Student: The target is a Rieske domain-containing protein from unclassified Candidatus Rokubacteria: MQDATRRDTWVRIGAVDRFEAGRITPVPLEWPTRAPDGPRTRLSVYVRRNADGSFVVFHGRCPDTGAPLAWDPRTERFFCPCRGSVFDREGRVLAGPAPRPLDRHRWKVEAGVLYAGRISGQEGPAFPLAV

The starting nanobody, numbered sequentially along its chain, is: QVQLVESGGGVVQAGGSLRLSCAASGSIANIKTLAWYRQAPGNVRRLVAAINVKAGSINYEDSVRGRFTISRDNAENTVSLQMNSLKPEDTAIYYCNVIYKADDFGLLKVSWGQGTQVTVSS

This is the structural model for those sequences.
Amino acid sequence: MQDATRRDTWVRIGAVDRFEAGRITPVPLEWPTRAPDGPRTRLSVYVRRNADGSFVVFHGRCPDTGAPLAWDPRTERFFCPCRGSVFDREGRVLAGPAPRPLDRHRWKVEAGVLYAGRISGQEGPAFPLAV
Amino acid sequence: QVQLVESGGGVVQAGGSLRLSCAASGSIANIKTLAWYRQAPGNVRRLVAAINVKAGSINYEDSVRGRFTISRDNAENTVSLQMNSLKPEDTAIYYCNVIYKADDFGLLKVSWGQGTQVTVSS
Repeated sequence: MQDATRRDTWVRIGAVDRFEAGRITPVPLEWPTRAPDGPRTRLSVYVRRNADGSFVVFHGRCPDTGAPLAWDPRTERFFCPCRGSVFDREGRVLAGPAPRPLDRHRWKVEAGVLYAGRISGQEGPAFPLAV
Repeated sequence: QVQLVESGGGVVQAGGSLRLSCAASGSIANIKTLAWYRQAPGNVRRLVAAINVKAGSINYEDSVRGRFTISRDNAENTVSLQMNSLKPEDTAIYYCNVIYKADDFGLLKVSWGQGTQVTVSS
């Protein structure tokens, strides 16, 4: 089952100091496609910095339909208007047809800079597919 | 950036009708979706109806399909929800919602109205 050609690609999110603890921040990113020289895909992530300095990097698309999510800091909820899924700040489903919590990206910090990797537990290419 | 003002809520008997209206102002050129949500006491805010601006597609929650109609007036930057055959279970605070592109990079943001109460008595 091992894909010997598979490897992780890391996309720069930004300096860790950009992110206030406890706040969820949308970050638009440009992701490489499967072809190294191919067009890049614009997909947002949602970054939460925790009080201990660790991160959660939420995928910006709803696990139900792939529609873009919107974060509302007033209600502390994610909303997907396509079929009405609503998620809490941990990405748990509160309402709607979404079959699982929000997907999360792998993350790392190198030299004070946060990076996003592929979605955790996802098999196949090391970075998100276009569309 | 985008401000929303709802109107049209009130108290109505079961079987009655109401029309909600929502006026959008500010950075309206980049609106991607227009929607109505509702929140009953003790529950989460749930989608009622949404319009995708570019595609023109409309989605309804199953329990309102055939009874509610969402529409948009581009010239006046308003979205409306015509609610017919109202039932006590439709009682909620109704919120206008937009998702819009906030910059050239494609950052999405959300705006909400303050909400308008709809009460359907039996």

Tutor: Every structure and outcome here is computed rather than measured, so each verdict on binding is a prediction from a modelled interface.

Student: What does N52L do? The binder's N52, in CDR2, has no steady contact with the target.

Tutor: The modelled interaction is about unchanged, so the starting design remains the running best. L52 reaches target C82, but framework L47 lets go of target R83, and the gain and loss may cancel.

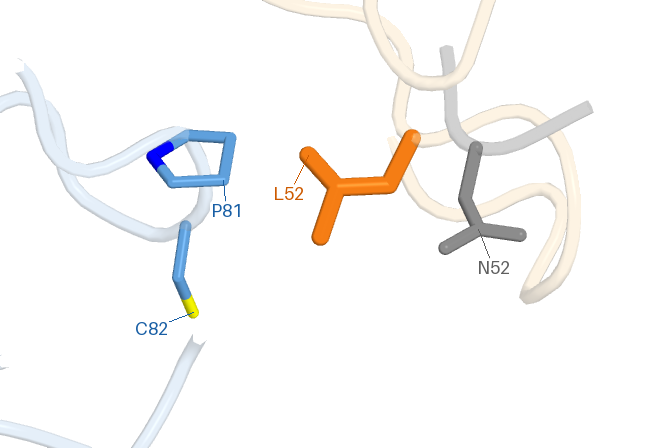
N52L beside target P81 and C82, with the old side chain gray, the new one orange and target residues blue. Each close-up shows one of several predicted models, with close polar atoms joined by dashes; some don't hold up in repeat predictions, and the text doesn't count them.

Student: What about V110Y, in CDR3, where the valine rests against target A70?

Tutor: It scores far below the running best and is dropped. The model cannot place the binder reliably, so there are no new contacts to read. Tyrosine's long, rigid ring may be too large for this spot.

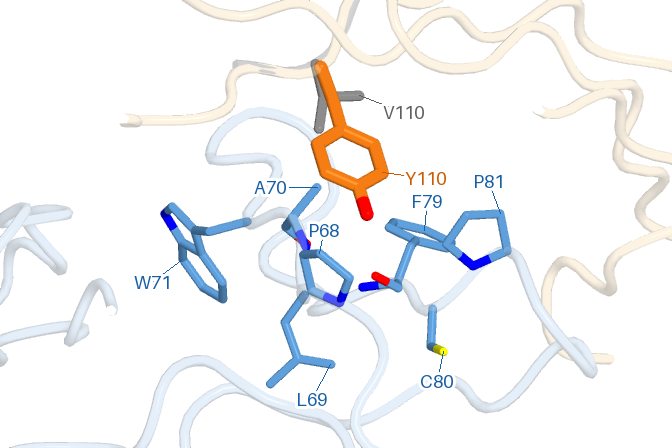
V110Y with target A70, W71, F79 and P81.

Student: The next candidate combines T33W, A55S and L107Q. In CDR1, T33 grazes target P81. A55 in CDR2 has no lasting contact, and L107 in CDR3 lies against target P26 and P28.

Tutor: The modelled interface improves, and all three edits enter the running best. W33 covers target P81 and C82, S55 stays free, and Q107 keeps only target P26. Binder F105 also picks up target R42. A broad aromatic ring against proline is a plausible gain, though no edit is isolated.

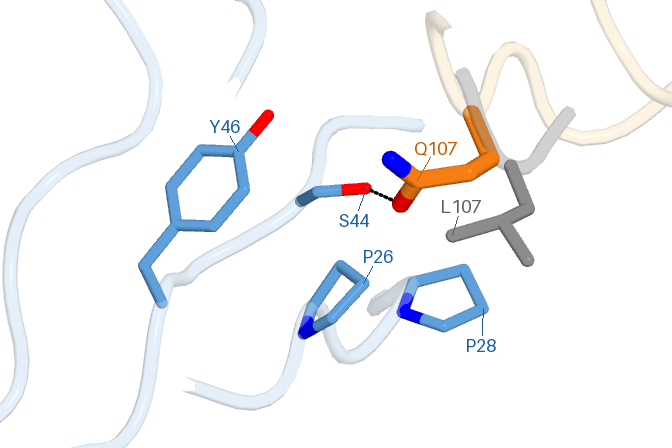
L107Q near target P26, P28, S44 and Y46.

Student: And W33K, N59Y and Q107N? W33 sits on target P81 and C82, N59 in CDR2 brushes target C82 and R83, and Q107 touches target P26.

Tutor: This candidate is predicted to bind far worse, has no dependable pose and is discarded. Lysine removes the ring and brings positive charge near target R83, which could hurt, but either other edit might contribute.

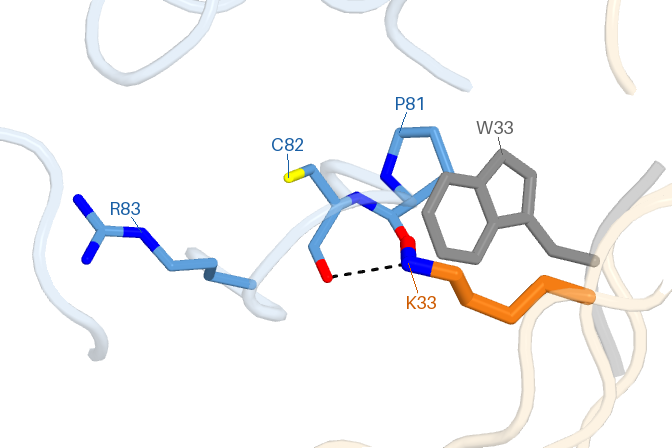
W33K beside target P81, C82 and R83.

Student: How do A50V, D104S and L108I fare? A50 in CDR2 skims target P81. In CDR3, D104 skims target R42, while L108 leans on target P68 and A70.

Tutor: They score level with the running best and are not kept. V50 only brushes target P81 and C82, and S104 remains marginal at target R42. I108 keeps target A70 alone, and binder F105 loses target R42. These light contacts seem to matter little here.

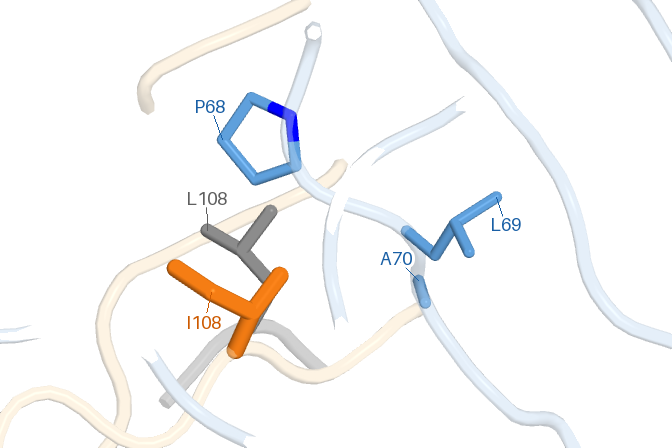
L108I with target P68, L69 and A70.

Student: What about N59G, F105Y and L108R? N59 lightly meets target C82 and R83, F105 rests on target P28 and R42, and L108 on target P68 and A70.

Tutor: The modelled interaction gets much weaker, with no trustworthy pose, so the running best stands. Arginine puts a charge against a nonpolar patch, which makes it a suspect, but the three effects cannot be separated.

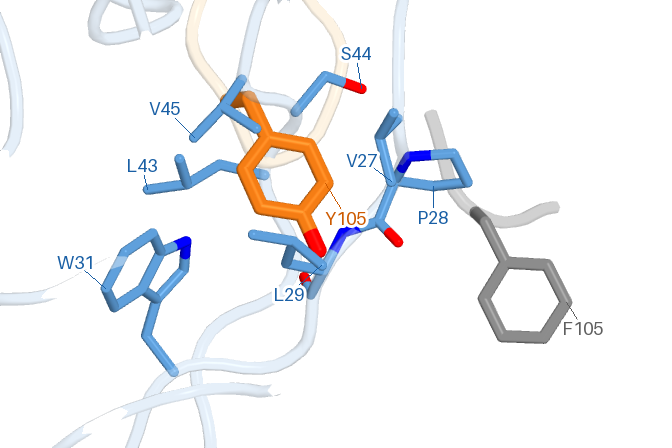
F105Y among target P28, L29, W31 and S44.

Student: N52L comes up again, now on the design carrying W33. N52 still has no steady partner.

Tutor: It is far inferior by the score and is rejected. L52 meets target C82 and R83, binder K32 reaches target P81, and W33 reaches target G84. Meanwhile, framework V44, R46 and L47 lose target L94, A95 and G84 respectively, and binder R45 comes close to the like-charged target R74. Perhaps L52 and W33 crowd the same loop and tilt the framework. An edit that is neutral in one design can be costly in another.

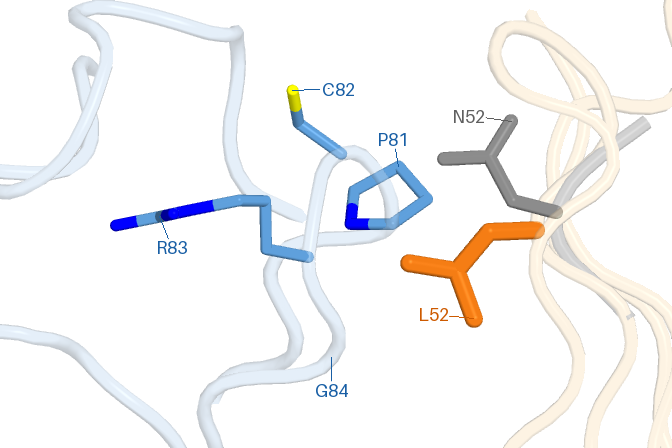
N52L near target P81, C82, R83 and G84.

Student: Next are I99M, F105R and V110K, all in CDR3. I99 touches target A70 and P81, F105 target P28 and R42, and V110 target A70 and D72.

Tutor: The modelled interface deteriorates sharply, no reliable pose emerges, and none is kept. Two nonpolar contact residues become positively charged. R105 might repel target R42, and burying K110 could be costly despite target D72 nearby.

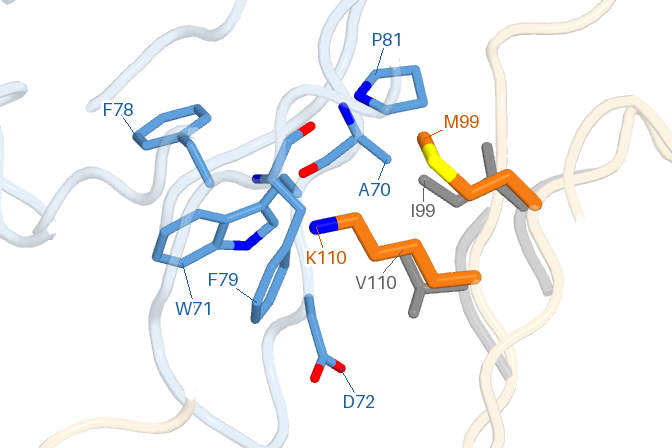
I99M and V110K with target A70, D72, F79 and P81.

Student: What does Y100E do? This CDR3 tyrosine makes no steady target contact.

Tutor: The candidate scores above the running best and replaces it. E100 makes no steady contact either, but its neighbors adjust. The backbone of F105 now hydrogen-bonds to target S44, including backbone to backbone. L108 gains target P81, while I99 loses target A70. The effect looks indirect, perhaps through a loop shape that fits the target's strand better.

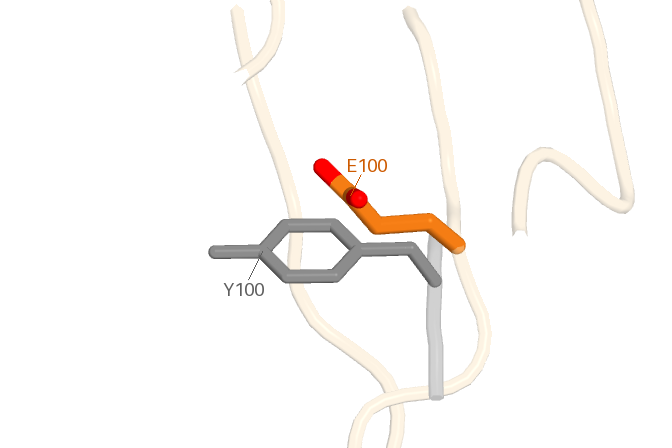
Y100E, with no target residue close enough to be drawn.

Student: And I99L, D103S and L108F? I99 rests on target P81, D103 grazes target S44, and L108 covers target P68, A70 and P81.

Tutor: Predicted binding is much the same, so the running best stays. L99 adds target A70, F108 keeps the leucine's partners, and S103 has none. Binder D104 forms a salt bridge with target R42, while N59 and Q107 hydrogen-bond to the target's C82 backbone and S44 respectively. These nonpolar swaps seem tolerated, but the contacts do not explain why the extra bonds bring no gain.

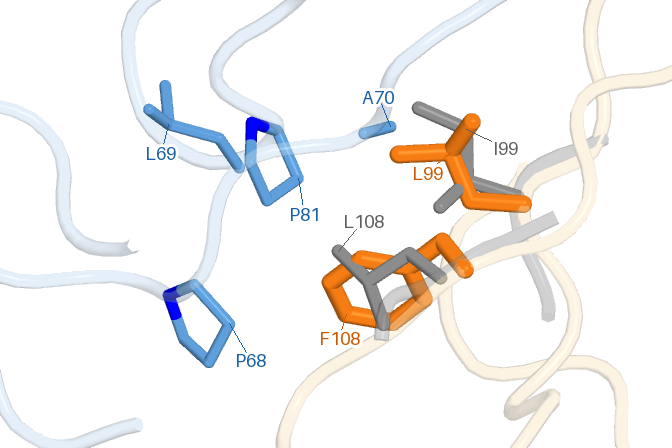
L108F and I99L with target P68, L69, A70 and P81.

Student: What about K32N, K101P and Q107L? Neither K32 in CDR1 nor K101 in CDR3 has a steady contact, and Q107 lies against target P26.

Tutor: This candidate falls far below the running best by the score and is set aside. N32 and P101 remain free, and L107 still touches target P26, so the contacts offer no explanation. Proline restricts the backbone and might strain CDR3, but that is a guess.

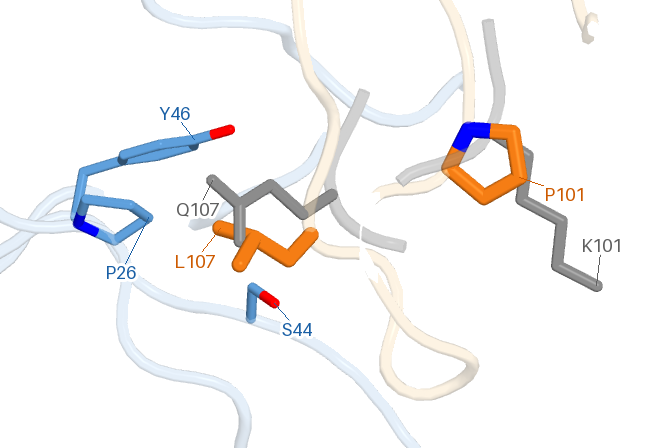
Q107L and K101P, with target P26, S44 and Y46.

Student: Now W33F, G106M and Q107F. W33 covers target P81 and C82, G106 in CDR3 skims target P68 and L69, and Q107 meets target P26.

Tutor: The modelled interaction gets weaker, so they are dropped. F33 keeps only target P81, M106 brushes target R42 and S44, and F107 spans target P26 and P28. Binder N59 bonds to the target's C82 backbone and I99 regains target A70. However, F105 loses its hydrogen bonds to target S44, and L108 loses target P81. The loop may need glycine's flexibility to hold that arrangement.

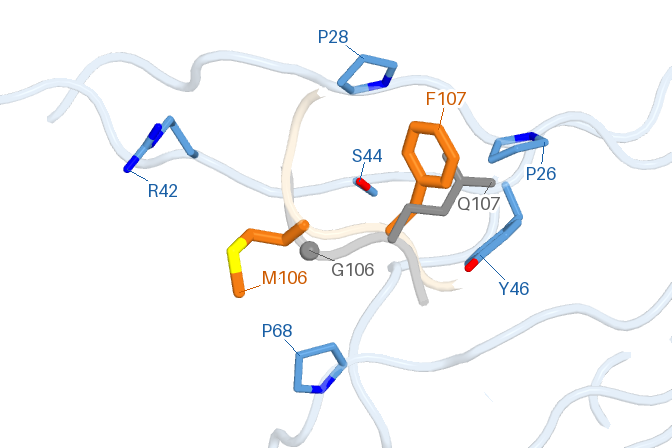
Q107F and G106M near target P26, P28, R42 and S44.

Student: How about W33L, F105E and L108I? W33 rests on target P81 and C82, and L108 on target P68, A70 and P81. F105 lies across target P28, L29, E30 and R42, with its backbone bonded to target S44.

Tutor: Predicted binding is far worse, the pose is uncertain, and the running best holds. Both aromatic rings are gone, and glutamate may clash in charge with target E30. L108I appeared earlier in a neutral candidate, so the other two edits look more suspect.

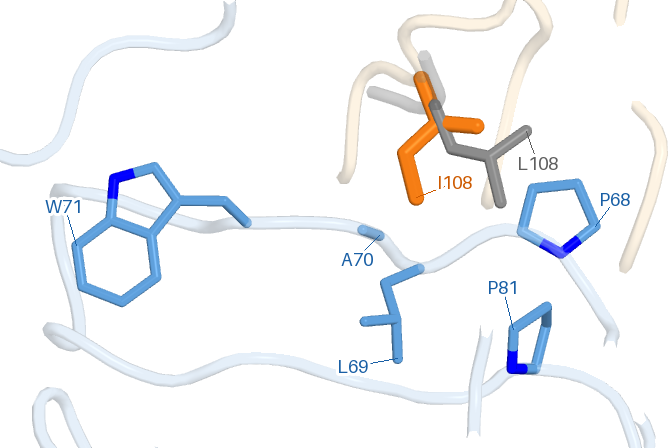
L108I beside target P68, A70, W71 and P81.

Student: What do A50N, I99M and V110I do? A50 grazes target P81, I99 leans on that same proline, and V110 touches target A70 and D72.

Tutor: The candidate is superior by the score and becomes the running best. N50 hydrogen-bonds to the backbone of target P81 and C82. M99 touches target A70, F79 and P81, I110 adds target F79, and binder D104 forms a salt bridge with target R42. The amide probably satisfies exposed backbone groups while the longer nonpolar side chains fill space beside target F79, though the credit cannot be divided.

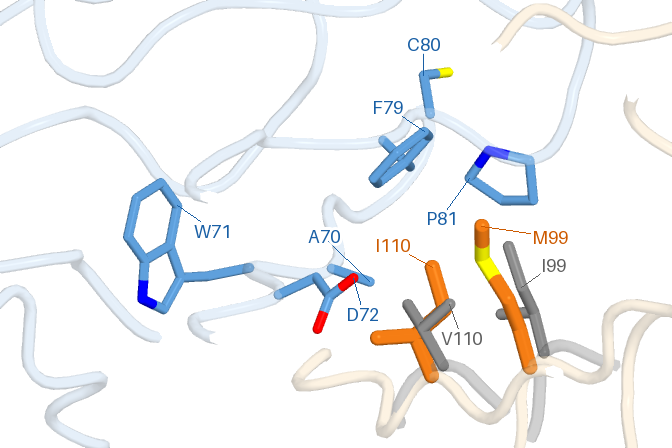
V110I and I99M against target A70, D72, F79 and P81.

Student: And F105Y alone? F105 spans target P28, L29, E30 and R42, and its backbone bonds to target S44.

Tutor: The modelled interface holds about steady, so phenylalanine stays. Y105 keeps those contacts and adds a hydrogen bond to target E30, but W33 loses target C82 and the D104 salt bridge disappears. Either ring seems to fit, which suggests that N59G or L108R mattered more in the earlier candidate with F105Y.

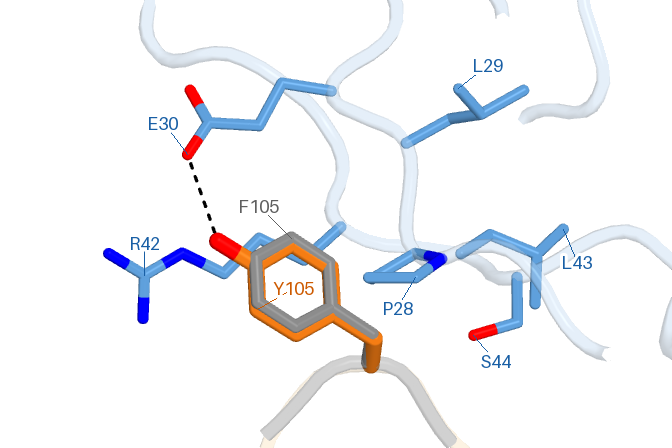
F105Y with target P28, L29, E30, R42 and S44.

Student: What about D104N, L108G and I110V? D104 pairs with target R42, L108 covers target P68, L69, A70 and P81, and I110 touches target A70, D72 and F79.

Tutor: The score hardly moves, and the running best stays. N104 only brushes target R42, V110 loses target A70, and F105 loses target E30. But G108 bonds backbone to backbone with target L69, and binder A102 meets target P68. N59 and Q107 also bond to the target's C82 backbone and S44 respectively. These gains may offset the lost packing.

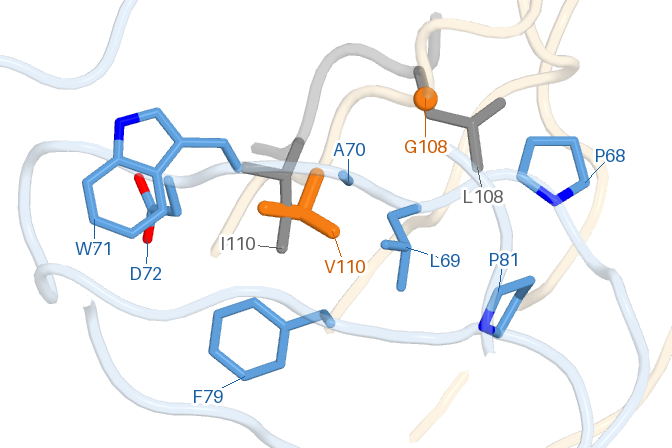
I110V and L108G near target P68, L69, A70 and F79.

Student: Then N50A, D104E and L108G. N50 bonds to the backbone of target P81 and C82, D104 pairs with target R42, and L108 covers target P68 through A70 and P81.

Tutor: The modelled interaction gets far weaker, and the edits are discarded. The pose shifts, leaving A50 and E104 without steady partners and G108 bonded to the backbone of target W71. Binder K32, W33 and Y37 gain target P81, R83 and G84 respectively, but framework Y37, V44 and R46 lose target F79, L94 and A95. A50 and G108 were each tolerated before, so removing several supports together may be the problem.

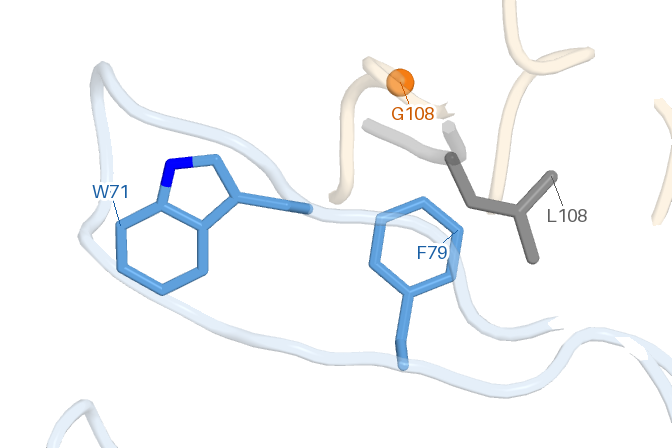
L108G with target W71 and F79.

Student: Which design is best overall?

Tutor: The one carrying T33W, A50N, A55S, I99M, Y100E, L107Q and V110I. It is predicted to bind far better than the start, with a confidently modelled interface: QVQLVESGGGVVQAGGSLRLSCAASGSIANIKWLAWYRQAPGNVRRLVANINVKSGSINYEDSVRGRFTISRDNAENTVSLQMNSLKPEDTAIYYCNVMEKADDFGQLKISWGQGTQVTVSS

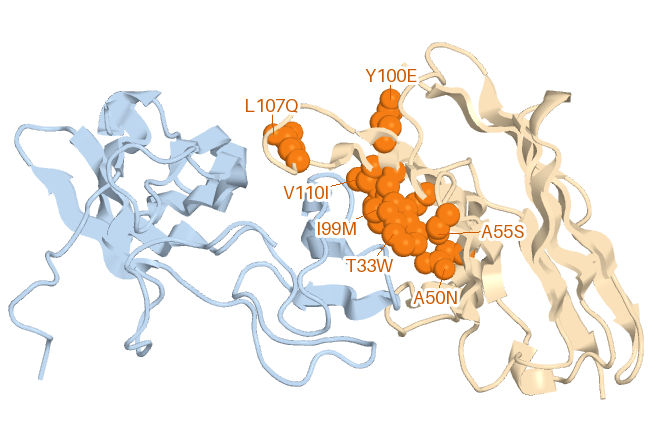
The final complex, with the target pale blue, the binder pale orange and changed side chains as orange spheres.

Student: What does this target want from a binder?

Tutor: The predictions favor nonpolar cover over target A70, F79 and P81, supplied by binder M99, L108 and I110. At target P81 and C82, they favor a broad ring at binder position 33 and a hydrogen-bonding amide at 50. Position 105 suits phenylalanine or tyrosine across target P28 to E30, with its backbone bonded to target S44, an arrangement that appears with E100. The D104 salt bridge seems optional.

The framework also contributes: Y37 and W112 meet target F79, W112 bonds to target D72, and V44, R46 and L47 touch target L94, A95 and the R83–G84 stretch. The predictions disfavor tyrosine at 110 and leucine at 52 alongside W33. Less certainly, since these edits came in groups, they argue against charges at 33, 105, 108 or 110, proline at 101 and bulk at 106.